Scientist: The target is ATP synthase subunit F from Bacillota, with this sequence: MRMFAVADEPDVLTGLRLSGIEGKLAADRKEAEVCVNEVEQNPQIAVLLITENCAAMIPETVKRLRLSSLNPLLVVIPGIAGSSRAKDSITGLIREAIGIKI

The starting minibinder is: SPRRFTRRELRRIARDMLRAYRRFERGEISEEEFEESLIEIVQRMFGPGLPDWLALYQIQAFFERYPGLFRALAQ

The two are predicted to dock like this:
């Protein structure tokens, strides 16, 4: 198992399960912390998917995960009600990554 | 960890993405073909069931997490 999801909405988890991705519901900060800590302790999980709302509950933990190379790759995803935030252009993303005078 | 990405795997992913970008930059593939190439790289790493929309979020997270890796490889 390379991916695991932490979500605040059951329908997000249902949709991810259709794609073969396991996950856990977290309704509040305490549950989100527990779920994320369990993922961190599992070396089989390379990618942690987390809904925007869950990430917002635990901002310090999210910051720590983004700074450490030993933790899973953290991927923030929209919930059902939807971040209407359009994804950035992929071309723009790679230009930004290498645009610091390579 | 046998399931987490090794540094060698991360470097290979980033190198493949940068190679696709260089082809796009040279006009060898369209922007759409470039995007498709990145989606395929991520889907190959995480399994064939990964939906395209999720792959796009993973691509974004990868660039945000490892910008130094891309800068080093682009030299």
């Amino acid at each position: 198992m390379r991916m695991f999801a932490v979500a605040d909405e059951p329908d997000v988890l249902t949709g991810l399960r259709l794609s073969g991705i396991e996950g856990k519901l977290a309704a509040d900060r305490k549950e989100a912390e527990v779920c994320v800590n369990e993922v961190e302790q599992n070396p089989q999980i390379a990618v942690l998917l987390i809904t925007e709302n869950c990430a917002a509950m635990i901002p310090e933990t999210v910051k720590r995960l983004r700074l450490s190379s030993l933790n899973p790759l953290l991927v923030v995803i929209p919930g059902i009600a939807g971040s209407s935030r359009a994804k950035d252009s992929i071309t723009g993303l790679i230009r930004e990554a290498i645009g610091i005078k390579i | 960890s046998p399931r987490r990405f090794t540094r060698r795997e991360l470097r290979r992913i980033a190198r493949d993405m940068l190679r696709a970008y260089r082809r796009f930059e040279r006009g060898e593939i369209s922007e759409e073909e470039f995007e498709e190439s990145l989606i395929e790289i991520v889907q190959r790493m995480f399994g064939p069931g990964l939906p395209d929309w999720l792959a796009l979020y993973q691509i974004q997270a990868f660039f945000e997490r490892y910008p130094g890796l891309f800068r080093a490889l682009a030299q």

All structures and binding effects discussed here, however plausible, are predictions rather than measurements.

What do F5H and L54V do to the binder in the first round?

Colleague: They are predicted to be very harmful, so the starting design stays. Binder Phe5, in a loop, rests against target Ala46, and Leu54, in helix 3, against target Leu49. The variant cannot be placed reliably on the target. A more polar ring and a shorter side chain may weaken those nonpolar contacts, but their effects can't be separated.

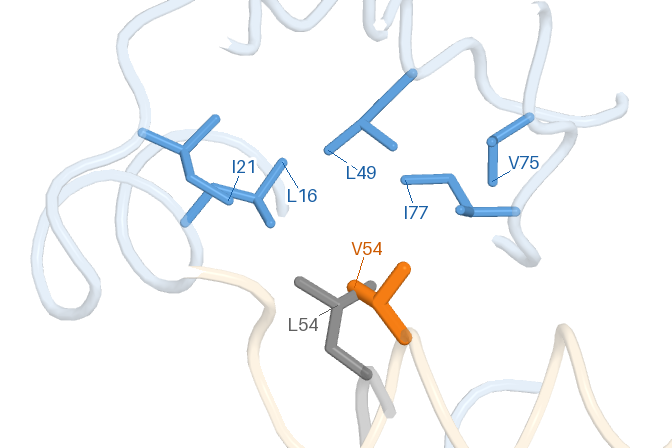
Binder L54V is shown near target Leu16, Leu49 and Val75, with the old side chain gray, the new one orange and target residues blue. Here and below, any dashes link polar atoms that lie close in one sampled model; the text follows the consensus of the predictions, so the two can differ.

Scientist: What about M45H, in helix 2?

Colleague: That substitution is predicted to be helpful, and gives the best design so far. Both side chains only graze target Arg2, so the local contacts don't explain the gain. Elsewhere, binder Phe5, Leu38 and Pro67 pick up nonpolar contacts, while Leu56 leaves target Ile90.

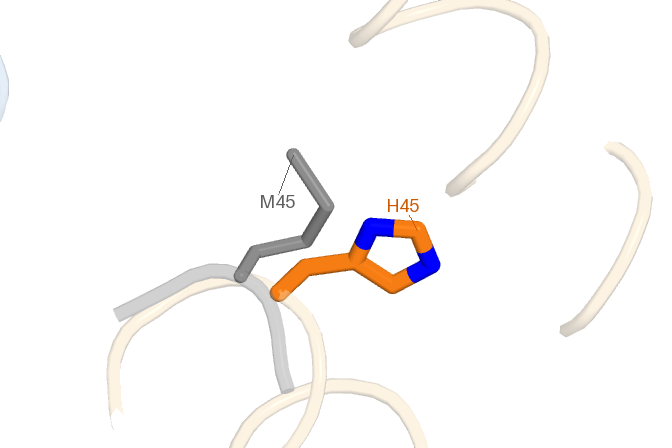
Binder M45H is shown, with no target residue close enough to draw.

Scientist: With His45 in place, how do L54M and A74R fare?

Colleague: The prediction is that they are very harmful, and both are dropped. Binder residue 54 trades target Leu49 for Leu16. In helix 4, Ala74 sat against target Ile98, which the arginine scarcely reaches. A long, charged side chain may suit that nonpolar spot poorly, though either change could be responsible.

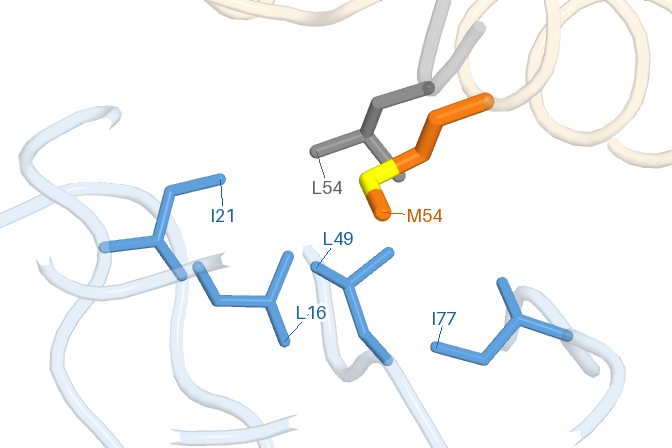
Binder L54M is shown among target Leu16, Ile21, Leu49 and Ile77.

Scientist: And F24I with L50M?

Colleague: This pair is predicted to be harmless, but brings no gain and isn't kept. In binder helix 1, isoleucine mostly gives up the contact Phe24 had with target Thr91. Loop residue 50 still lies against target Met3, so methionine seems a workable stand-in for leucine.

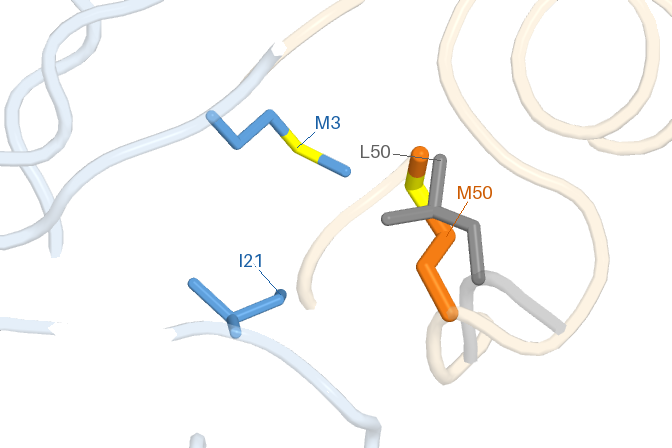
Binder L50M is shown beside target Met3 and Ile21.

Scientist: What happens with E35H, in helix 2?

Colleague: It is predicted to be harmful, so binder Glu35 stays. Histidine keeps the contact with target Ile90 and adds a hydrogen bond to target Thr91, while binder Leu38 loses target Ile94. That loss, or removing a negative charge near the target's basic residues, may outweigh the new bond.

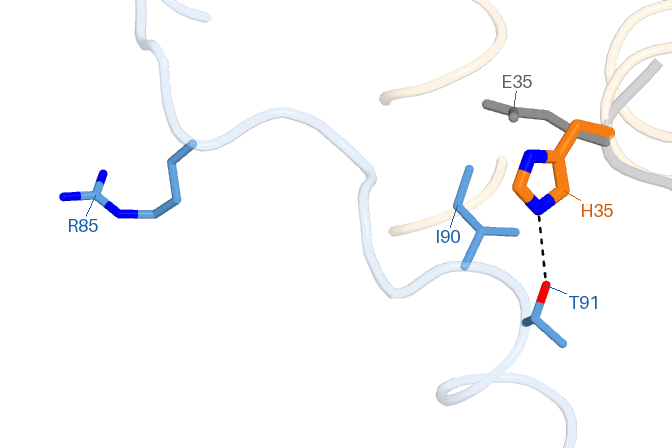
Binder E35H is shown with target Arg85, Ile90 and Thr91.

Scientist: How about Q60E, F63A and R65Q, all in helix 3?

Colleague: Together they are predicted to be helpful, and all carry forward. Binder Glu60 retains target Leu93 and adds a salt bridge to target Arg85. Ala63 surrenders most of the phenylalanine's packing against target Leu93 and Ile94. Residue 65 stays against target Arg66 and Leu73, but its hydrogen bonding moves from the backbone of target Ser68 and Ser69 to that of Leu74, in a strand. The new polar contacts may repay the lost packing, though no substitution is tested alone.

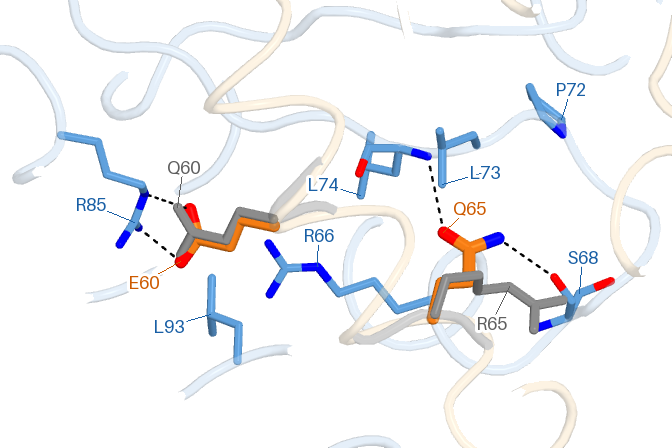
Binder R65Q and Q60E are shown with target Arg66, Leu73, Leu74, Arg85 and Leu93.

Scientist: What comes of Y21F, E64R and Y66R?

Colleague: They are predicted to be harmless, with little net effect, and the best design so far stands. Binder Phe21 keeps tyrosine's packing against target Ile94, Arg95 and Ile98 but, lacking the hydroxyl, loses the hydrogen bond to Arg95. Residue 64 goes from grazing target Arg66 to lying against target Leu93. Loop residue 66 exchanges target Leu73 for Ser69 and a hydrogen bond to the target's Ser68 backbone. Gains and losses may cancel.

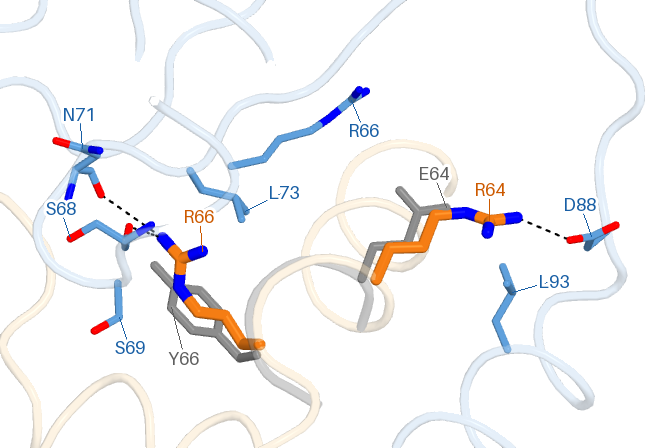
Binder Y66R and E64R are shown with target Arg66, Ser68, Ser69, Leu73 and Leu93.

Scientist: And E60F with A63E?

Colleague: These are predicted to be very harmful and are discarded. No dependable binding arrangement emerges. Phenylalanine cannot form binder Glu60's salt bridge with target Arg85, and Glu63 would bring a charge near target Leu93, Ile94 and Ala97, all nonpolar. Either is a plausible cause.

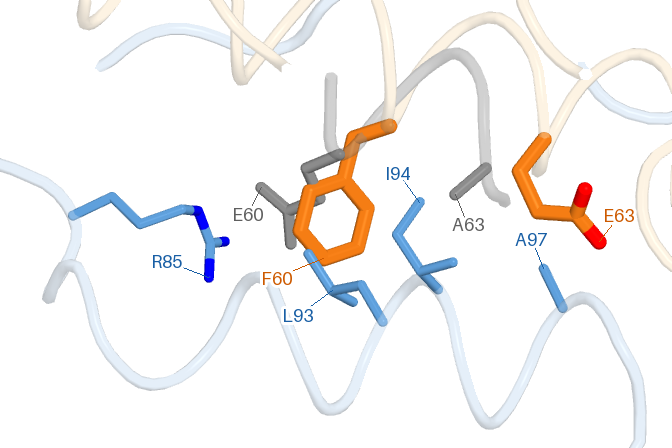
Binder E60F and A63E are laid onto the earlier design's pose, beside target Arg85, Leu93, Ile94 and Ala97.

Scientist: How does the round with R7V, E31K and F46V go?

Colleague: That set is predicted to be harmful and isn't kept. Binder Val7 largely loses the arginine's contact with target Leu70. Residue 31 swaps a hydrogen bond to target Thr91 for a salt bridge with target Asp88. Phe46 spanned target Met3, Val47 and Leu73, whereas valine reaches only Met3. The new charge pairing apparently doesn't make up for the losses.

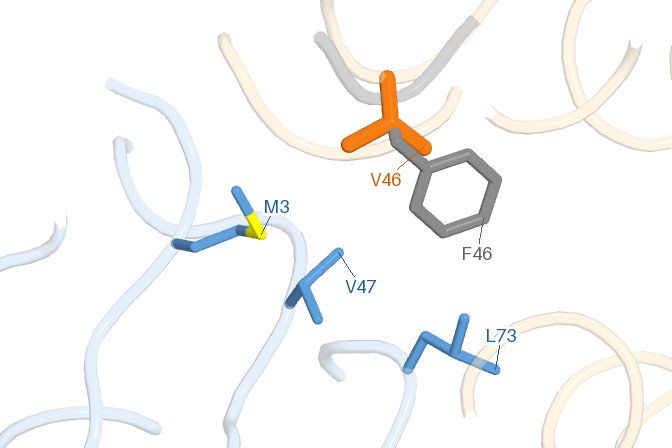
Binder F46V is shown with target Met3, Val47 and Leu73.

Scientist: What about F62Y and P67I?

Colleague: They are predicted to be very harmful, so neither stays. Binder residue 62 still skims target Leu73, and residue 67 still meets target Ala97, leaving the result unexplained by contacts. Replacing proline in helix 4 or adding a hydroxyl in helix 3 might disturb the binder's own fold.

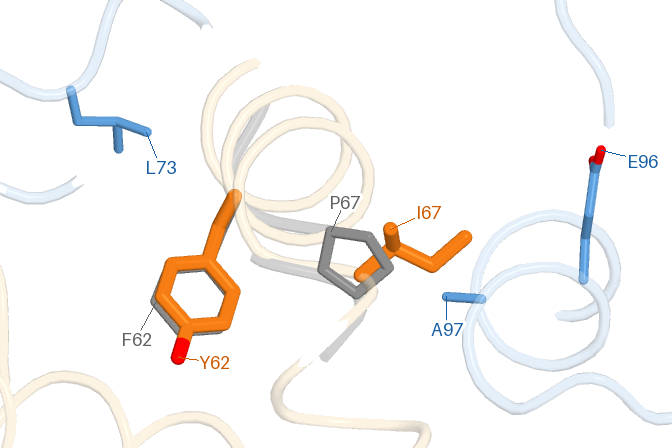
Binder P67I and F62Y are shown with target Leu73, Glu96 and Ala97.

Scientist: And L56E alone?

Colleague: It is predicted to be harmless, without improving on the best design so far, so binder Leu56 remains. Glutamate preserves the contact with target Ile90 and forms a salt bridge with target Lys87. Meanwhile binder Glu60 comes close to target Asp88, and their repulsion may offset the benefit.

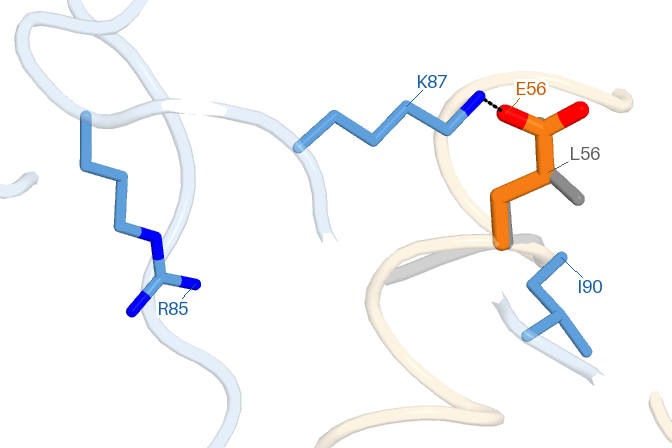
Binder L56E is shown with target Arg85, Lys87 and Ile90.

Scientist: What do R4K, F5Q and Q65Y do?

Colleague: The combination is predicted to be very harmful and is dropped. Binder Arg4 hydrogen bonds to the backbone of target Val39, Glu40, Asn42 and Ile45. Lysine has the same charge but lacks arginine's broad array of donors, and holds no lasting contact. Neither does Gln5, where phenylalanine met target Ala46. Tyr65 hydrogen bonds to target Arg66 instead of the Leu74 backbone. Losing the loop's anchor is a likely cause, though it isn't isolated.

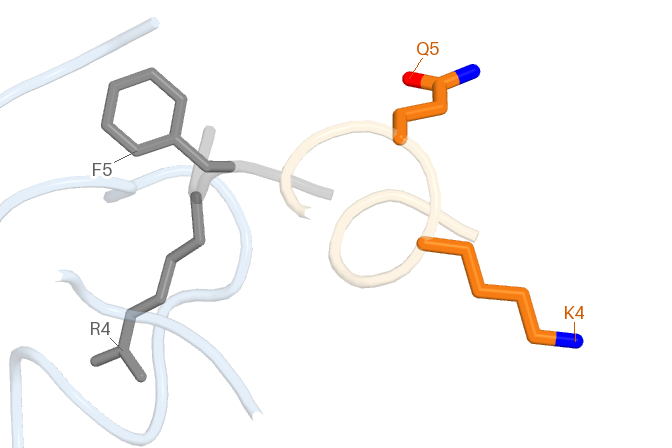
Binder R4K and F5Q are shown with the old binder laid onto the new pose and no target residue close enough to draw.

Scientist: How about L38I with L56M?

Colleague: Harmful is the prediction, and both binder leucines stay. Ile38, in helix 2, settles against target Ile90, which leucine only brushed, and Met56 keeps its own contact there. Binder Pro67 loses target Ala97, but other contacts appear, so there is no clear explanation.

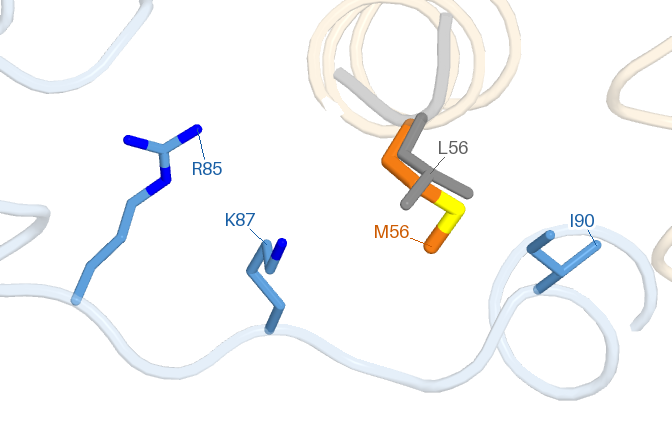
Binder L56M is shown with target Arg85, Lys87 and Ile90.

Scientist: And H45K, F46K and R71S?

Colleague: They are predicted to be very harmful, and none is kept. Binder His45 had a backbone hydrogen bond to target Arg2, and Phe46 covered target Met3, Val47 and Leu73. Neither lysine stays in contact. Residue 71 leaves target Ile98 and merely grazes target Lys101. A charge facing the nonpolar patch under Phe46 probably contributes.

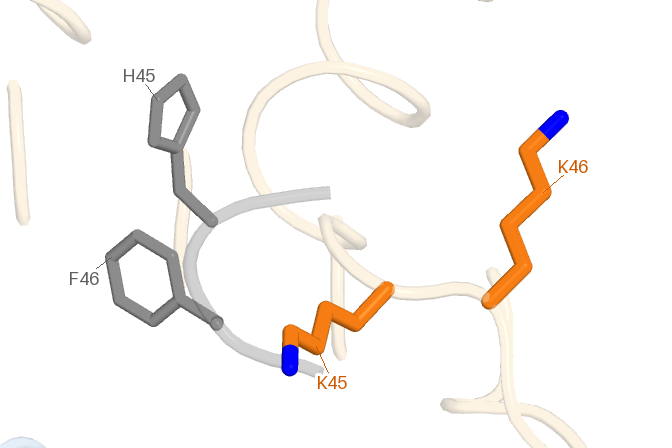
Binder F46K and H45K are shown with the old binder laid onto the new pose and no target residue near enough to draw.

Scientist: What happens with R7E and Q58M?

Colleague: The pair is predicted to be very helpful, giving a new best design so far. Binder residue 7, in helix 1, lies against target Leu70 with either charge. In helix 3, Gln58 met only target Val75, while methionine also reaches target Met3 and Val47. A flexible, nonpolar side chain plausibly fills this hydrophobic surface better, although Glu7 may share the credit.

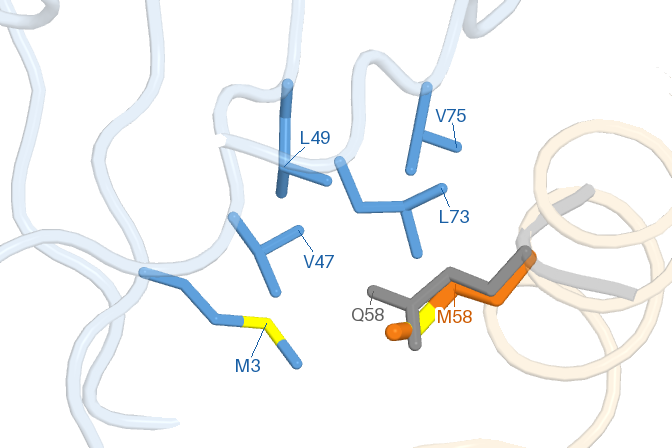
Binder Q58M is shown among target Met3, Val47, Leu49, Leu73 and Val75.

Scientist: And L10F with E64R?

Colleague: This round is predicted to be harmful, so both are dropped. Binder Leu10 touched target Leu70, but phenylalanine finds no stable partner. Glu64 by now has a salt bridge with target Arg66, and arginine pairs with target Asp88 instead. E64R was part of a harmless set earlier, before that Arg66 bridge was present, so either loss could matter.

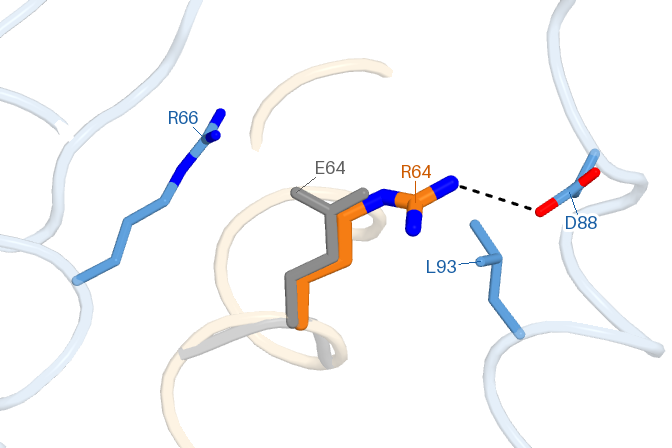
Binder E64R is shown with target Arg66, Asp88 and Leu93.

Scientist: Which design is best overall?

Colleague: The one carrying R7E, M45H, Q58M, Q60E, F63A and R65Q, which is predicted to bind far better than the start: SPRRFTERELRRIARDMLRAYRRFERGEISEEEFEESLIEIVQRHFGPGLPDWLALYMIEAFAEQYPGLFRALAQ

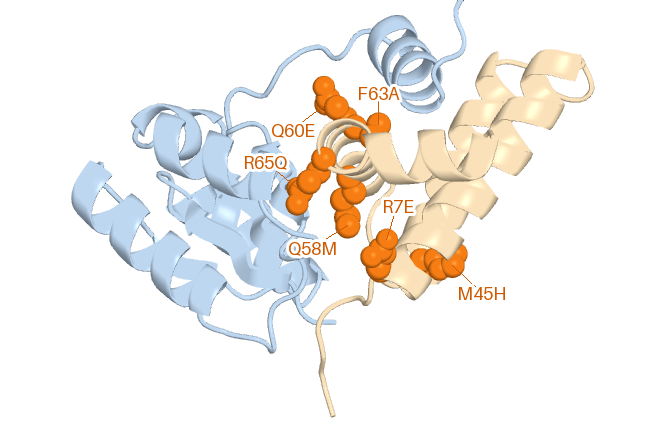
The whole final complex is shown with the target pale blue, the binder pale orange and side chains that differ from the start as orange spheres.

Scientist: So what does this target want from a binder?

Colleague: The predictions favor nonpolar cover on two surfaces. Binder Phe46, Leu54, Met58 and Ala61 cover the target's strand residues Met3, Val47, Leu49, Leu73 and Val75. Binder Leu18, Tyr21, Phe34, Pro67 and Phe70 cover the target helix around Ile94, Ala97 and Ile98, though several of those positions are never varied.

Around these surfaces, they favor binder Arg4 and Gln65 for hydrogen bonds to the target's backbone, Phe5 against target Ala46, and glutamates at 35 and 64 facing target Lys87 and Arg66. Binder Glu60 with a small Ala63 also fares well, although the bridge to target Arg85 is absent from the final model.

Mostly on the evidence of combined substitutions, they disfavor shrinking or charging binder Phe46, replacing Leu54, disturbing Arg4 and Phe5, or changing Phe62 and Pro67 together. An extra hydrogen bond or salt bridge alone does not ensure better predicted binding.